The target was the SAM-dependent methyltransferase TRM5/TYW2-type domain-containing protein.

Target sequence: MGERPLAKVLKDKLTGDEMELIPRSYDIIGSREKAVAVIEIPEGLESKKILIAEAVMKMNKNVRSVLNKISGRKGVFRLEDLELLIGDKNTEVIHKEYGYLIKLDPQKVFFSPRELTERQRIANQVKSGETVLIMFSGSMPYGIAIAKRQPLVKKIYGVEINPEAHEYAKENVMKNKLSHKFTLINDDVRKVCTEMEKVDRIVMPYSVGAYQYLDSAFSCIKSGGTIHFYHISPEEDMFSEAESFVRSIAGDFERKIEILNRVKVLPFGTRYFKICLDVKVLG

Starting minibinder sequence: KLSPAEIERLQTAVLDEIELALIEADTDEARAAIKQQHQASREAQKRYRAGGSLADFVRVVQEQLDKAKRFMSPSSAREVQRLLDELRRQ

Folding the sequences together gives this model.
Amino acid sequence: MGERPLAKVLKDKLTGDEMELIPRSYDIIGSREKAVAVIEIPEGLESKKILIAEAVMKMNKNVRSVLNKISGRKGVFRLEDLELLIGDKNTEVIHKEYGYLIKLDPQKVFFSPRELTERQRIANQVKSGETVLIMFSGSMPYGIAIAKRQPLVKKIYGVEINPEAHEYAKENVMKNKLSHKFTLINDDVRKVCTEMEKVDRIVMPYSVGAYQYLDSAFSCIKSGGTIHFYHISPEEDMFSEAESFVRSIAGDFERKIEILNRVKVLPFGTRYFKICLDVKVLG
Amino acid sequence: KLSPAEIERLQTAVLDEIELALIEADTDEARAAIKQQHQASREAQKRYRAGGSLADFVRVVQEQLDKAKRFMSPSSAREVQRLLDELRRQ
């Protein structure tokens, strides 16, 4: 693990107590041509937030705006409240990862650049001829990763309730020349799952509260299909709660399951992790 | 008036906020209290989905909030209350 570069830039400008509060990391979203930084500045550094934002921009020449996260993901659209600290009010960027492009505005659509490895791990599991549902598709990063890695995927359904995210998803599948692989639906996934064909694979890229949609997932997964279920879990006994949710819902649907993989995806807060269970539905 | 789908989304937002408060809790006492709040609120939603009344959901979740709010950040407690108030108007 490298040093805290932001802390080094600021060391002569903050007190010792303030230095302990400097965020360990921040997200960069975009490309070499234009990027936006997203940082979470703790209350104890509020009086220094512009100083910190200036340091971030100085360290990253392609960053045109610095946004401060002032709340977690909230509301029906699961968006973070973001405060523009400095830079261009237009925060729309084109993010590049693994050779594909994701256009988004971080103020309008949630996107985590830190999940790139997880997107590839899911994509590597998709077989030729599968139909796939992405619940909570956002700007479509998981779907695009899948279609790029498995060009023989039959169909990807993307369901997203946020109309601005849905429009970005439409643009992104077009931009990557993948429109023919996708059916994009701007609606509530609970409604869509009652009306759509059953699928071979479901990706639930939604962390806090995803368990509340497991019944929708089980209602539209084929026998022999796979569900990728994400959960926010404490470090201690990391997979137990997520397994309990899946087994309870599977029991309600009278379905047998097998847990294929238990994956630690990313840290979440100080004592929690985002995890994934890859769940095979047997019958 | 909200549609049944919109009501369910607000109930989901209530449960999400409580789960976030649980993740943010920094003592064993707070974690235990908010975990109980979360479990009881989930059961109230389950009863609602099985045909129970919205008023019963709101009553149970309000009681749980009142018990647990001293362990929650003020902003989290306010957001849960705001969502409950909107549901109560239905």
């Amino acid at each position: 693990m490298g040093e805290r570069p932001l802390a080094k830039v600021l060391k002569d400008k903050l007190t010792g107590d303030e230095m302990e509060l400097i965020p360990r990391s921040y997200d960069i979203i975009g490309s070499r041509e234009k990027a936006v930084a997203v940082i979470e500045i703790p209350e104890g550094l509020e009086s220094k937030k512009i100083l910190i934002a200036e340091a971030v921009m100085k360290m990253n020449k392609n960053v045109r705006s610095v946004l401060n996260k002032i709340s977690g993901r909230k509301g029906v659209f699961r968006l973070e409240d973001l405060e523009l600290l400095i830079g261009d009010k237009n925060t729309e960027v084109i993010h590049k990862e693994y050779g594909y492009l994701i256009k988004l505005d971080p103020q309008k659509v949630f996107f985590s650049p830190r999940e790139l490895t997880e997107r590839q791990r899911i994509a590597n599991q998709v077989k030729s001829g599968e139909t796939v549902l992405i619940m909570f598709s956002g700007s479509m990063p998981y779907g695009i990763a899948i279609a790029k890695r498995q060009p023989l995927v039959k169909k990807i359904y993307g369901v997203e309730i946020n109309p601005e995210a849905h429009e970005y998803a439409k643009e992104n599948v077009m931009k990557n020349k993948l429109s023919h692989k996708f059916t994009l639906i701007n609606d509530d996934v609970r409604k869509v799952c009652t009306e759509m064909e059953k699928v071979d694979r479901i990706v639930m890229p939604y962390s806090v509260g995803a368990y509340q949609y497991l019944d929708s997932a089980f209602s539209c997964i084929k026998s022999g299909g796979t569900i990728h279920f994400y959960h926010i879990s404490p470090e201690e006994d990391m997979f137990s709660e997520a397994e309990s949710f899946v087994r309870s819902i599977a029991g309600d649907f009278e379905r047998k399951i097998e847990i294929l993989n238990r994956v630690k995806v990313l840290p979440f807060g100080t004592r929690y992790f985002k995890i994934c269970l890859d769940v095979k539905v047997l019958g | 008036k909200l549609s049944p789908a919109e009501i369910e989304r607000l109930q989901t937002a209530v449960l999400d906020e409580i789960e976030l408060a649980l993740i943010e809790a920094d003592t064993d006492e707070a974690r235990a209290a908010i975990k109980q709040q979360h479990q009881a609120s989930r059961e109230a939603q389950k009863r609602y989905r099985a045909g129970g009344s919205l008023a019963d959901f709101v009553r149970v979740v309000q009681e749980q909030l009142d018990k647990a709010k001293r362990f929650m950040s003020p902003s989290s407690a306010r957001e849960v209350q705001r969502l409950l108030d909107e549901l109560r108007r239905q």

All structures and binding effects described here were computed rather than measured.

The first candidate, with arginine in place of the binder's Lys46, looked in silico about equal to the starting design, which remained the reference, or best design so far. Neither side chain made a lasting target contact from this position in helix 2.

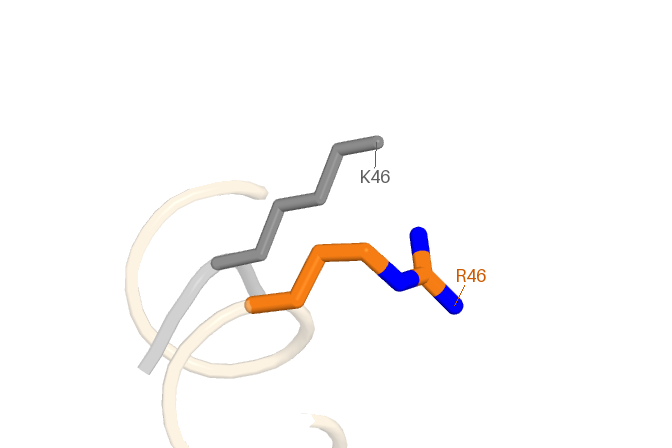
Arginine (orange) in place of binder Lys46 (gray), with no target residue (otherwise blue) near enough to draw. These views use one predicted model apiece and draw its polar contacts as dashes; the text goes by what most predictions agree on, which may be fewer bonds.

Glutamine in place of binder Ile23 was expected to weaken binding greatly. The isoleucine, in helix 1, rested against the target's Ile232, Phe268 and Tyr272, whereas the candidate could not be placed reliably on the target. A polar amide probably suited this hydrophobic patch poorly.

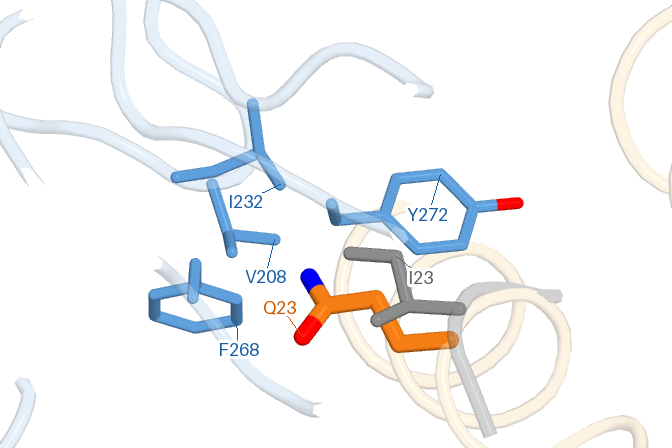
Glutamine in place of binder Ile23, overlaid on the reference pose beside target Val208, Ile232, Phe268 and Tyr272.

With alanine in place of binder Arg31, the modelled interface bound much as before. The change relieved a like-charge pairing between helix 2 and the target's Arg271, but that repulsion apparently cost little, and the arginine stayed.

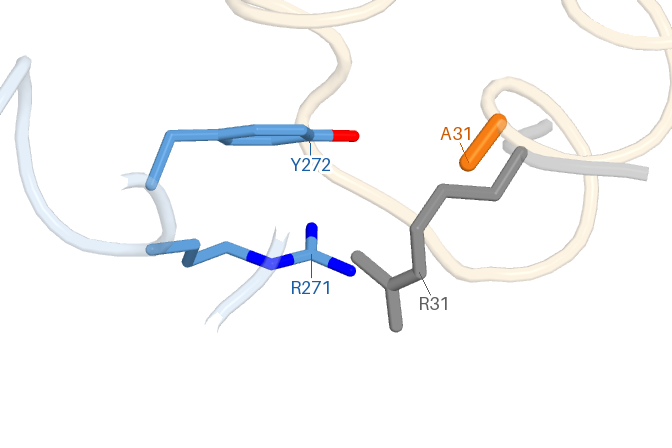
Alanine in place of binder Arg31, with target Arg271 and Tyr272.

A binder combining tyrosine in place of Glu8, alanine in place of Arg9, tryptophan in place of Leu20 and threonine in place of Arg42 looked like a large downgrade in silico. In the reference, binder Glu8 met target Arg190, while binder Arg9 lay against target Val76 and Ile161 and formed a salt bridge with Asp188. Binder Leu20 touched target Val208, and binder Arg42 contacted target Tyr211 and Phe245. No dependable pose emerged, and no single change could be blamed.

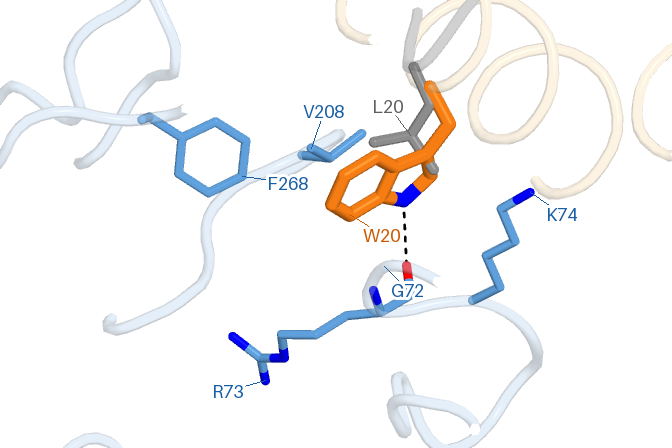
Tryptophan in place of binder Leu20, with target Arg73, Lys74, Val208 and Phe268.

Lysine in place of binder Arg9 was predicted to weaken binding, and left the placement uncertain. Since the charge in helix 1 was preserved, arginine's reach and flat guanidinium group may have mattered for pairing with the target's Asp188 while covering its Val76 and Ile161.

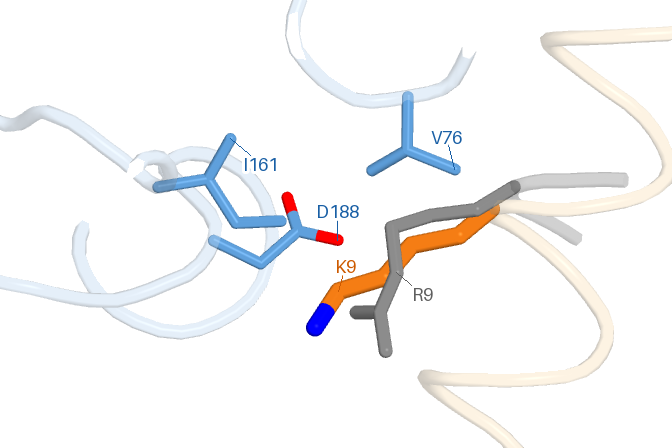
Lysine in place of binder Arg9, with target Val76, Ile161 and Asp188.

For the candidate carrying tryptophan in place of both Glu17 and Leu22, alanine in place of Glu19 and tyrosine in place of Arg31, computed binding was far worse. The changes removed binder Glu17's salt bridge to target Lys74, shortened a side chain lying against target Val208, and added bulk where binder Leu22 had only grazed target Tyr272. Without a trustworthy pose, their effects could not be separated.

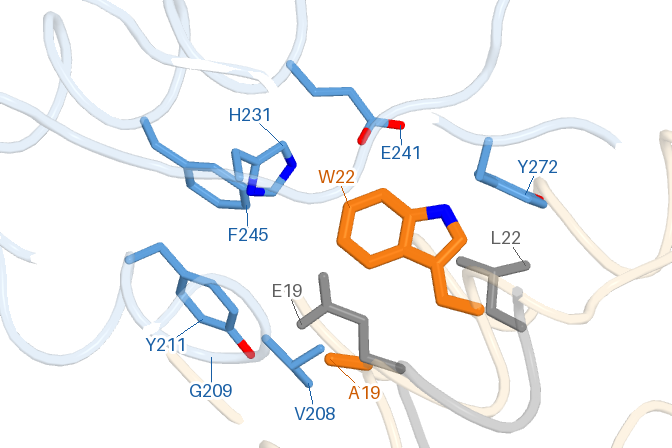
Alanine in place of binder Glu19 and tryptophan in place of Leu22, with target Val208, Tyr211 and Tyr272.

Checked in silico, phenylalanine in place of binder His38 made little difference and was not kept. A hydrogen bond from helix 2 to target Tyr211 gave way to a glancing contact, and binder Leu15 lost touch with target Gln212. In possible compensation, binder Thr12 hydrogen-bonded to that glutamine and binder Leu20 reached target Phe268.

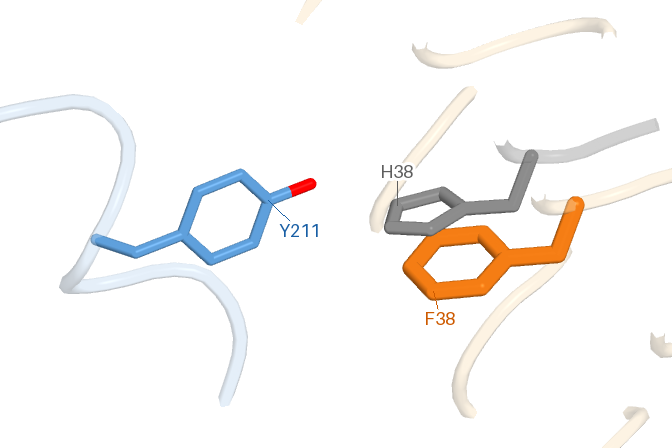
Phenylalanine in place of binder His38, with target Tyr211.

Arginine in place of binder Gln45 was expected to improve binding, and this candidate became the reference. The glutamine in helix 2 had scarcely reached the target's Gln212, whereas the longer arginine formed a hydrogen bond with it. That bond seemingly outweighed the nearby positive charge of target Arg190.

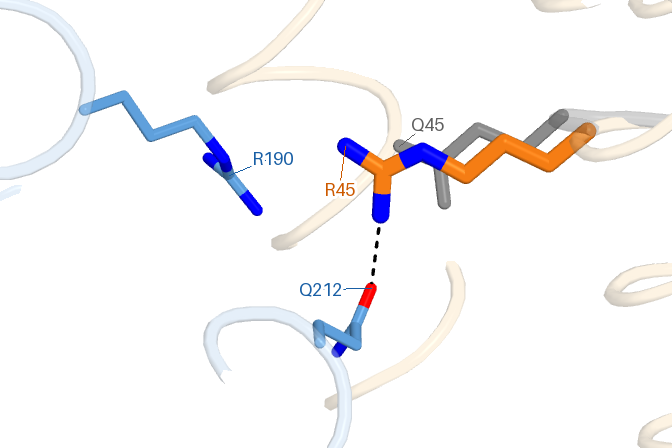
Arginine in place of binder Gln45, with target Arg190 and Gln212.

With alanine in place of binder Arg42, the modelled interface bound worse than the new reference. This helix 2 position lost its packing against target Tyr211 and Phe245. Binder His38 also lost contact with that tyrosine, and binder Glu19 lost a hydrogen bond to the backbone of target Gly209, suggesting that in this setting the arginine supported neighbouring interactions.

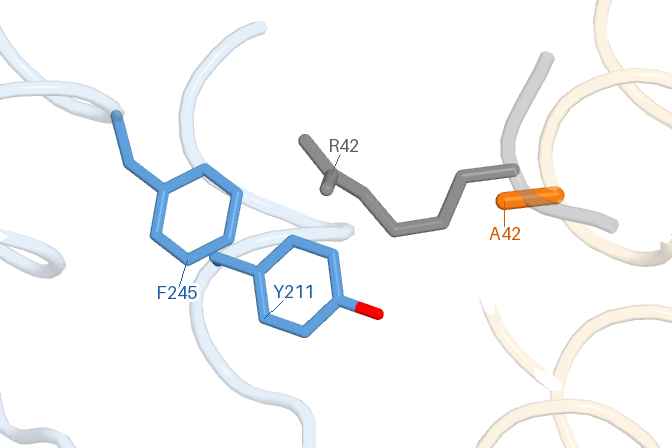
Alanine in place of binder Arg42, with target Tyr211 and Phe245.

Threonine in place of binder Ala5 looked neutral in silico and was not retained. The alanine in helix 1 had no persistent partner, and threonine merely brushed the target's Asp188.

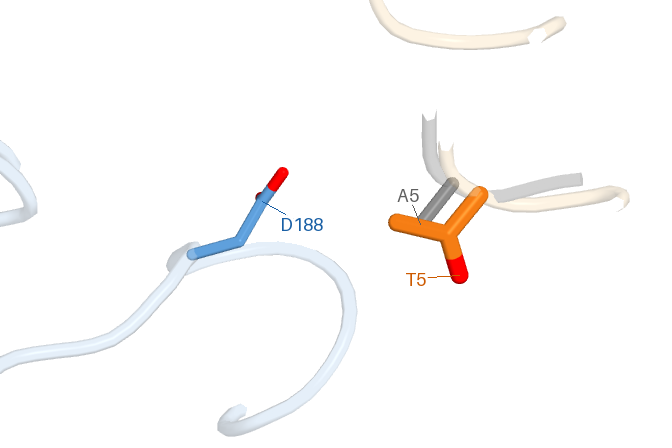
Threonine in place of binder Ala5, with target Asp188.

Asparagine in place of binder Leu15 was expected to leave binding about as it was. It preserved this helix 1 position's packing against target Gln212 and added a hydrogen bond to it, while binder Asp16 gained one to target Tyr206. The cost of stripping water from polar groups may have offset these gains, and the reference stood.

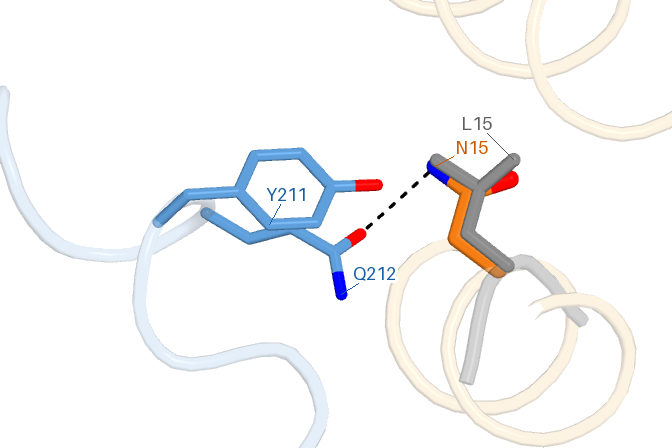
Asparagine in place of binder Leu15, with target Tyr211 and Gln212.

For the candidate with lysine in place of Leu15, predicted binding was far worse, and no reliable pose was found. Because both leucine and neutral asparagine fitted beside the target's Gln212, lysine's positive charge or greater length was the likely difficulty.

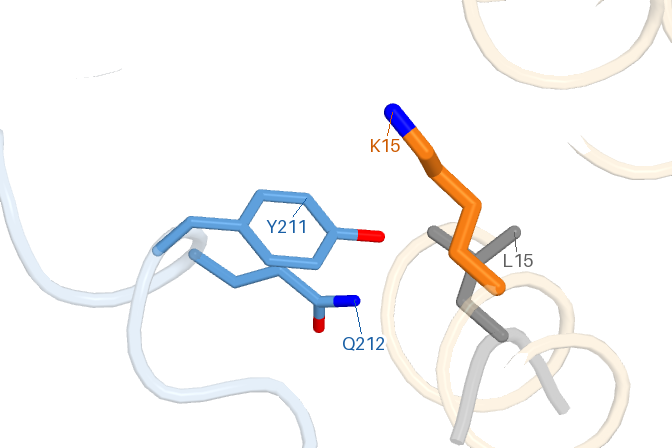
Lysine in place of binder Leu15, with target Tyr211 and Gln212.

Glycine in place of binder Asp26 looked like an upgrade in silico and was carried forward. The aspartate, in a loop, had no stable target contact, and glycine only skimmed target Arg271. Elsewhere, binder Asp16 and Glu19 gained hydrogen bonds to target Tyr206 and Tyr211, respectively, and binder Glu17 settled against target Lys74. Binder Glu19 gave up its bond to target Gly209, and binder Arg42 left target Tyr211 and Phe245. A more flexible loop may have let the helices resettle.

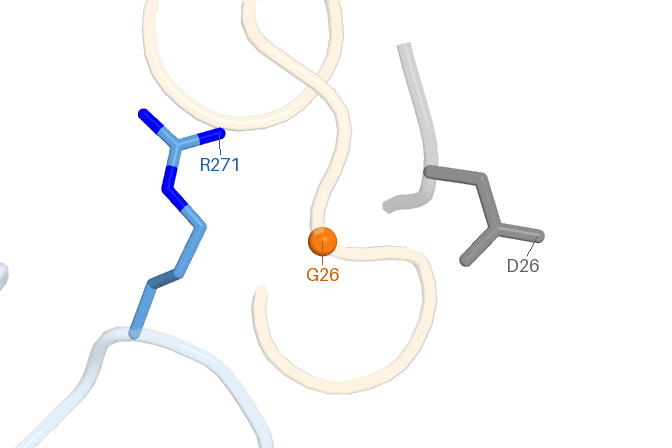
Glycine in place of binder Asp26, with target Arg271.

Alanine in place of both Glu19 and Arg42, leucine in place of Ile34 and lysine in place of Ser76 were together expected to improve the binder's affinity, and all four entered the reference. Binder Leu34, in helix 2, packed against target Tyr272, which isoleucine had hardly reached. Binder Ala42 exchanged arginine's hydrogen bond to target Ser248 and salt bridge with Asp252 for contact with target Tyr211. Binder Ala19 lost the bond to that tyrosine and most contact with target Val208, while position 76, in helix 4, remained without a partner.

The binder's Thr12 also switched its hydrogen bond from target Arg190 to Tyr213, its Asp16 moved from target Arg78 to Val208, its His38 bonded to target Glu241, and its Glu17 left target Lys74. No change could be credited alone, although both alanines had appeared in poorer candidates, suggesting that context mattered.

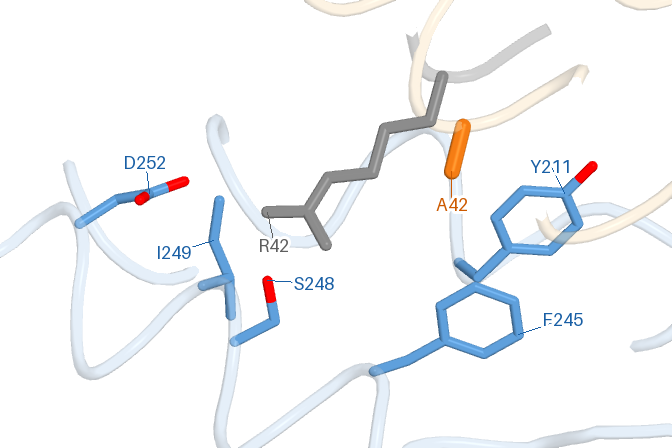
Alanine in place of binder Arg42, with target Tyr211, Phe245, Ser248 and Asp252.

With tryptophan in place of binder Ala42, the modelled interface bound worse. The ring reached target Gln212 and Phe245 as well as Tyr211, but the pose shifted. Binder Arg9, Thr12 and Asp16 lost interactions with target Ile161, Tyr213 and Val208, respectively, while binder Thr12, Leu20 and His38 gained others with target Arg190, Lys74 and Tyr211. Bulk on helix 2 had plausibly displaced helix 1 from a better fit.

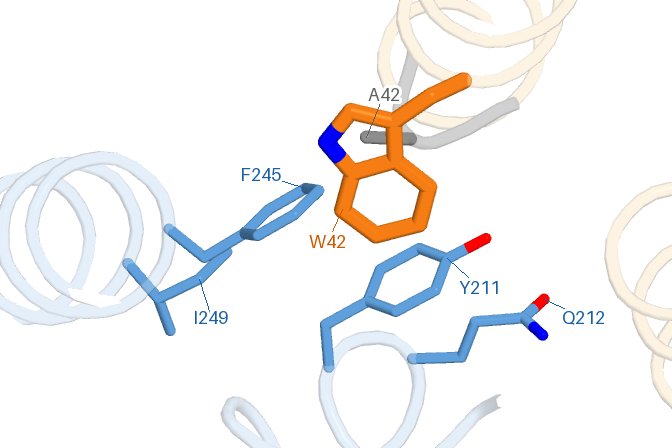
Tryptophan in place of binder Ala42, with target Tyr211, Gln212 and Phe245.

Checked in silico on the current reference, arginine in place of binder Lys46 again looked neutral and was not kept. The lysine now formed a salt bridge with target Asp252, which arginine touched only lightly. The contacts did not explain why this loss cost so little.

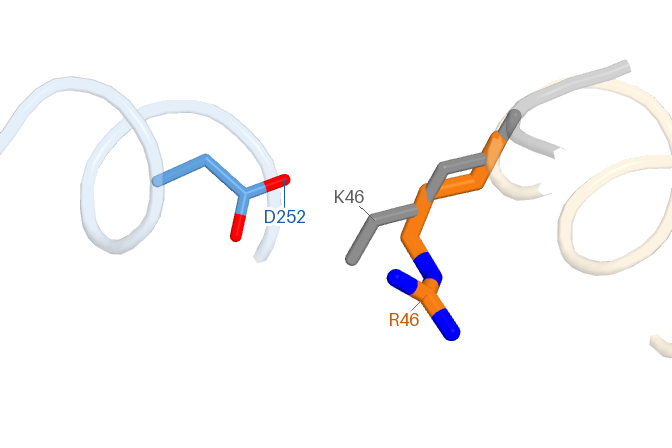
Arginine in place of binder Lys46, with target Asp252.

The best design overall thus carried alanine in place of Glu19 and Arg42, glycine in place of Asp26, leucine in place of Ile34, arginine in place of Gln45 and lysine in place of Ser76. It was predicted to bind far better than the starting design, with a confidently modelled interface.

Final sequence: KLSPAEIERLQTAVLDEIALALIEAGTDEARAALKQQHQASAEARKRYRAGGSLADFVRVVQEQLDKAKRFMSPSKAREVQRLLDELRRQ

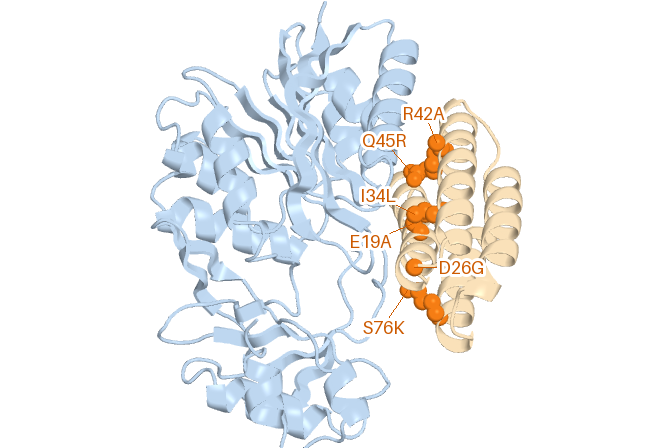
The final complex, with the target pale blue, the binder pale orange and changed side chains as orange spheres.

The predictions favored an interface carried by two binder helices. On helix 1, they preferred arginine at position 9 for target Asp188 and Ile161, and hydrophobic isoleucine at 23 for target Ile232, Phe268 and Tyr272. Binder Leu20 extended that nonpolar contact, while binder Thr12 and Asp16, never varied, supplied hydrogen bonds to target Tyr213, Tyr206 and Gln212. Arginine at 45 on helix 2, bonding to target Gln212, and glycine at 26 in the loop each helped individually, whereas binder Leu34 and Ala42, facing the target's tyrosines, were favored only within a combination. The predictions argued against glutamine at 23, lysine at 9 or 15, tryptophan at 42, and introducing several bulky aromatic residues while removing established contacts.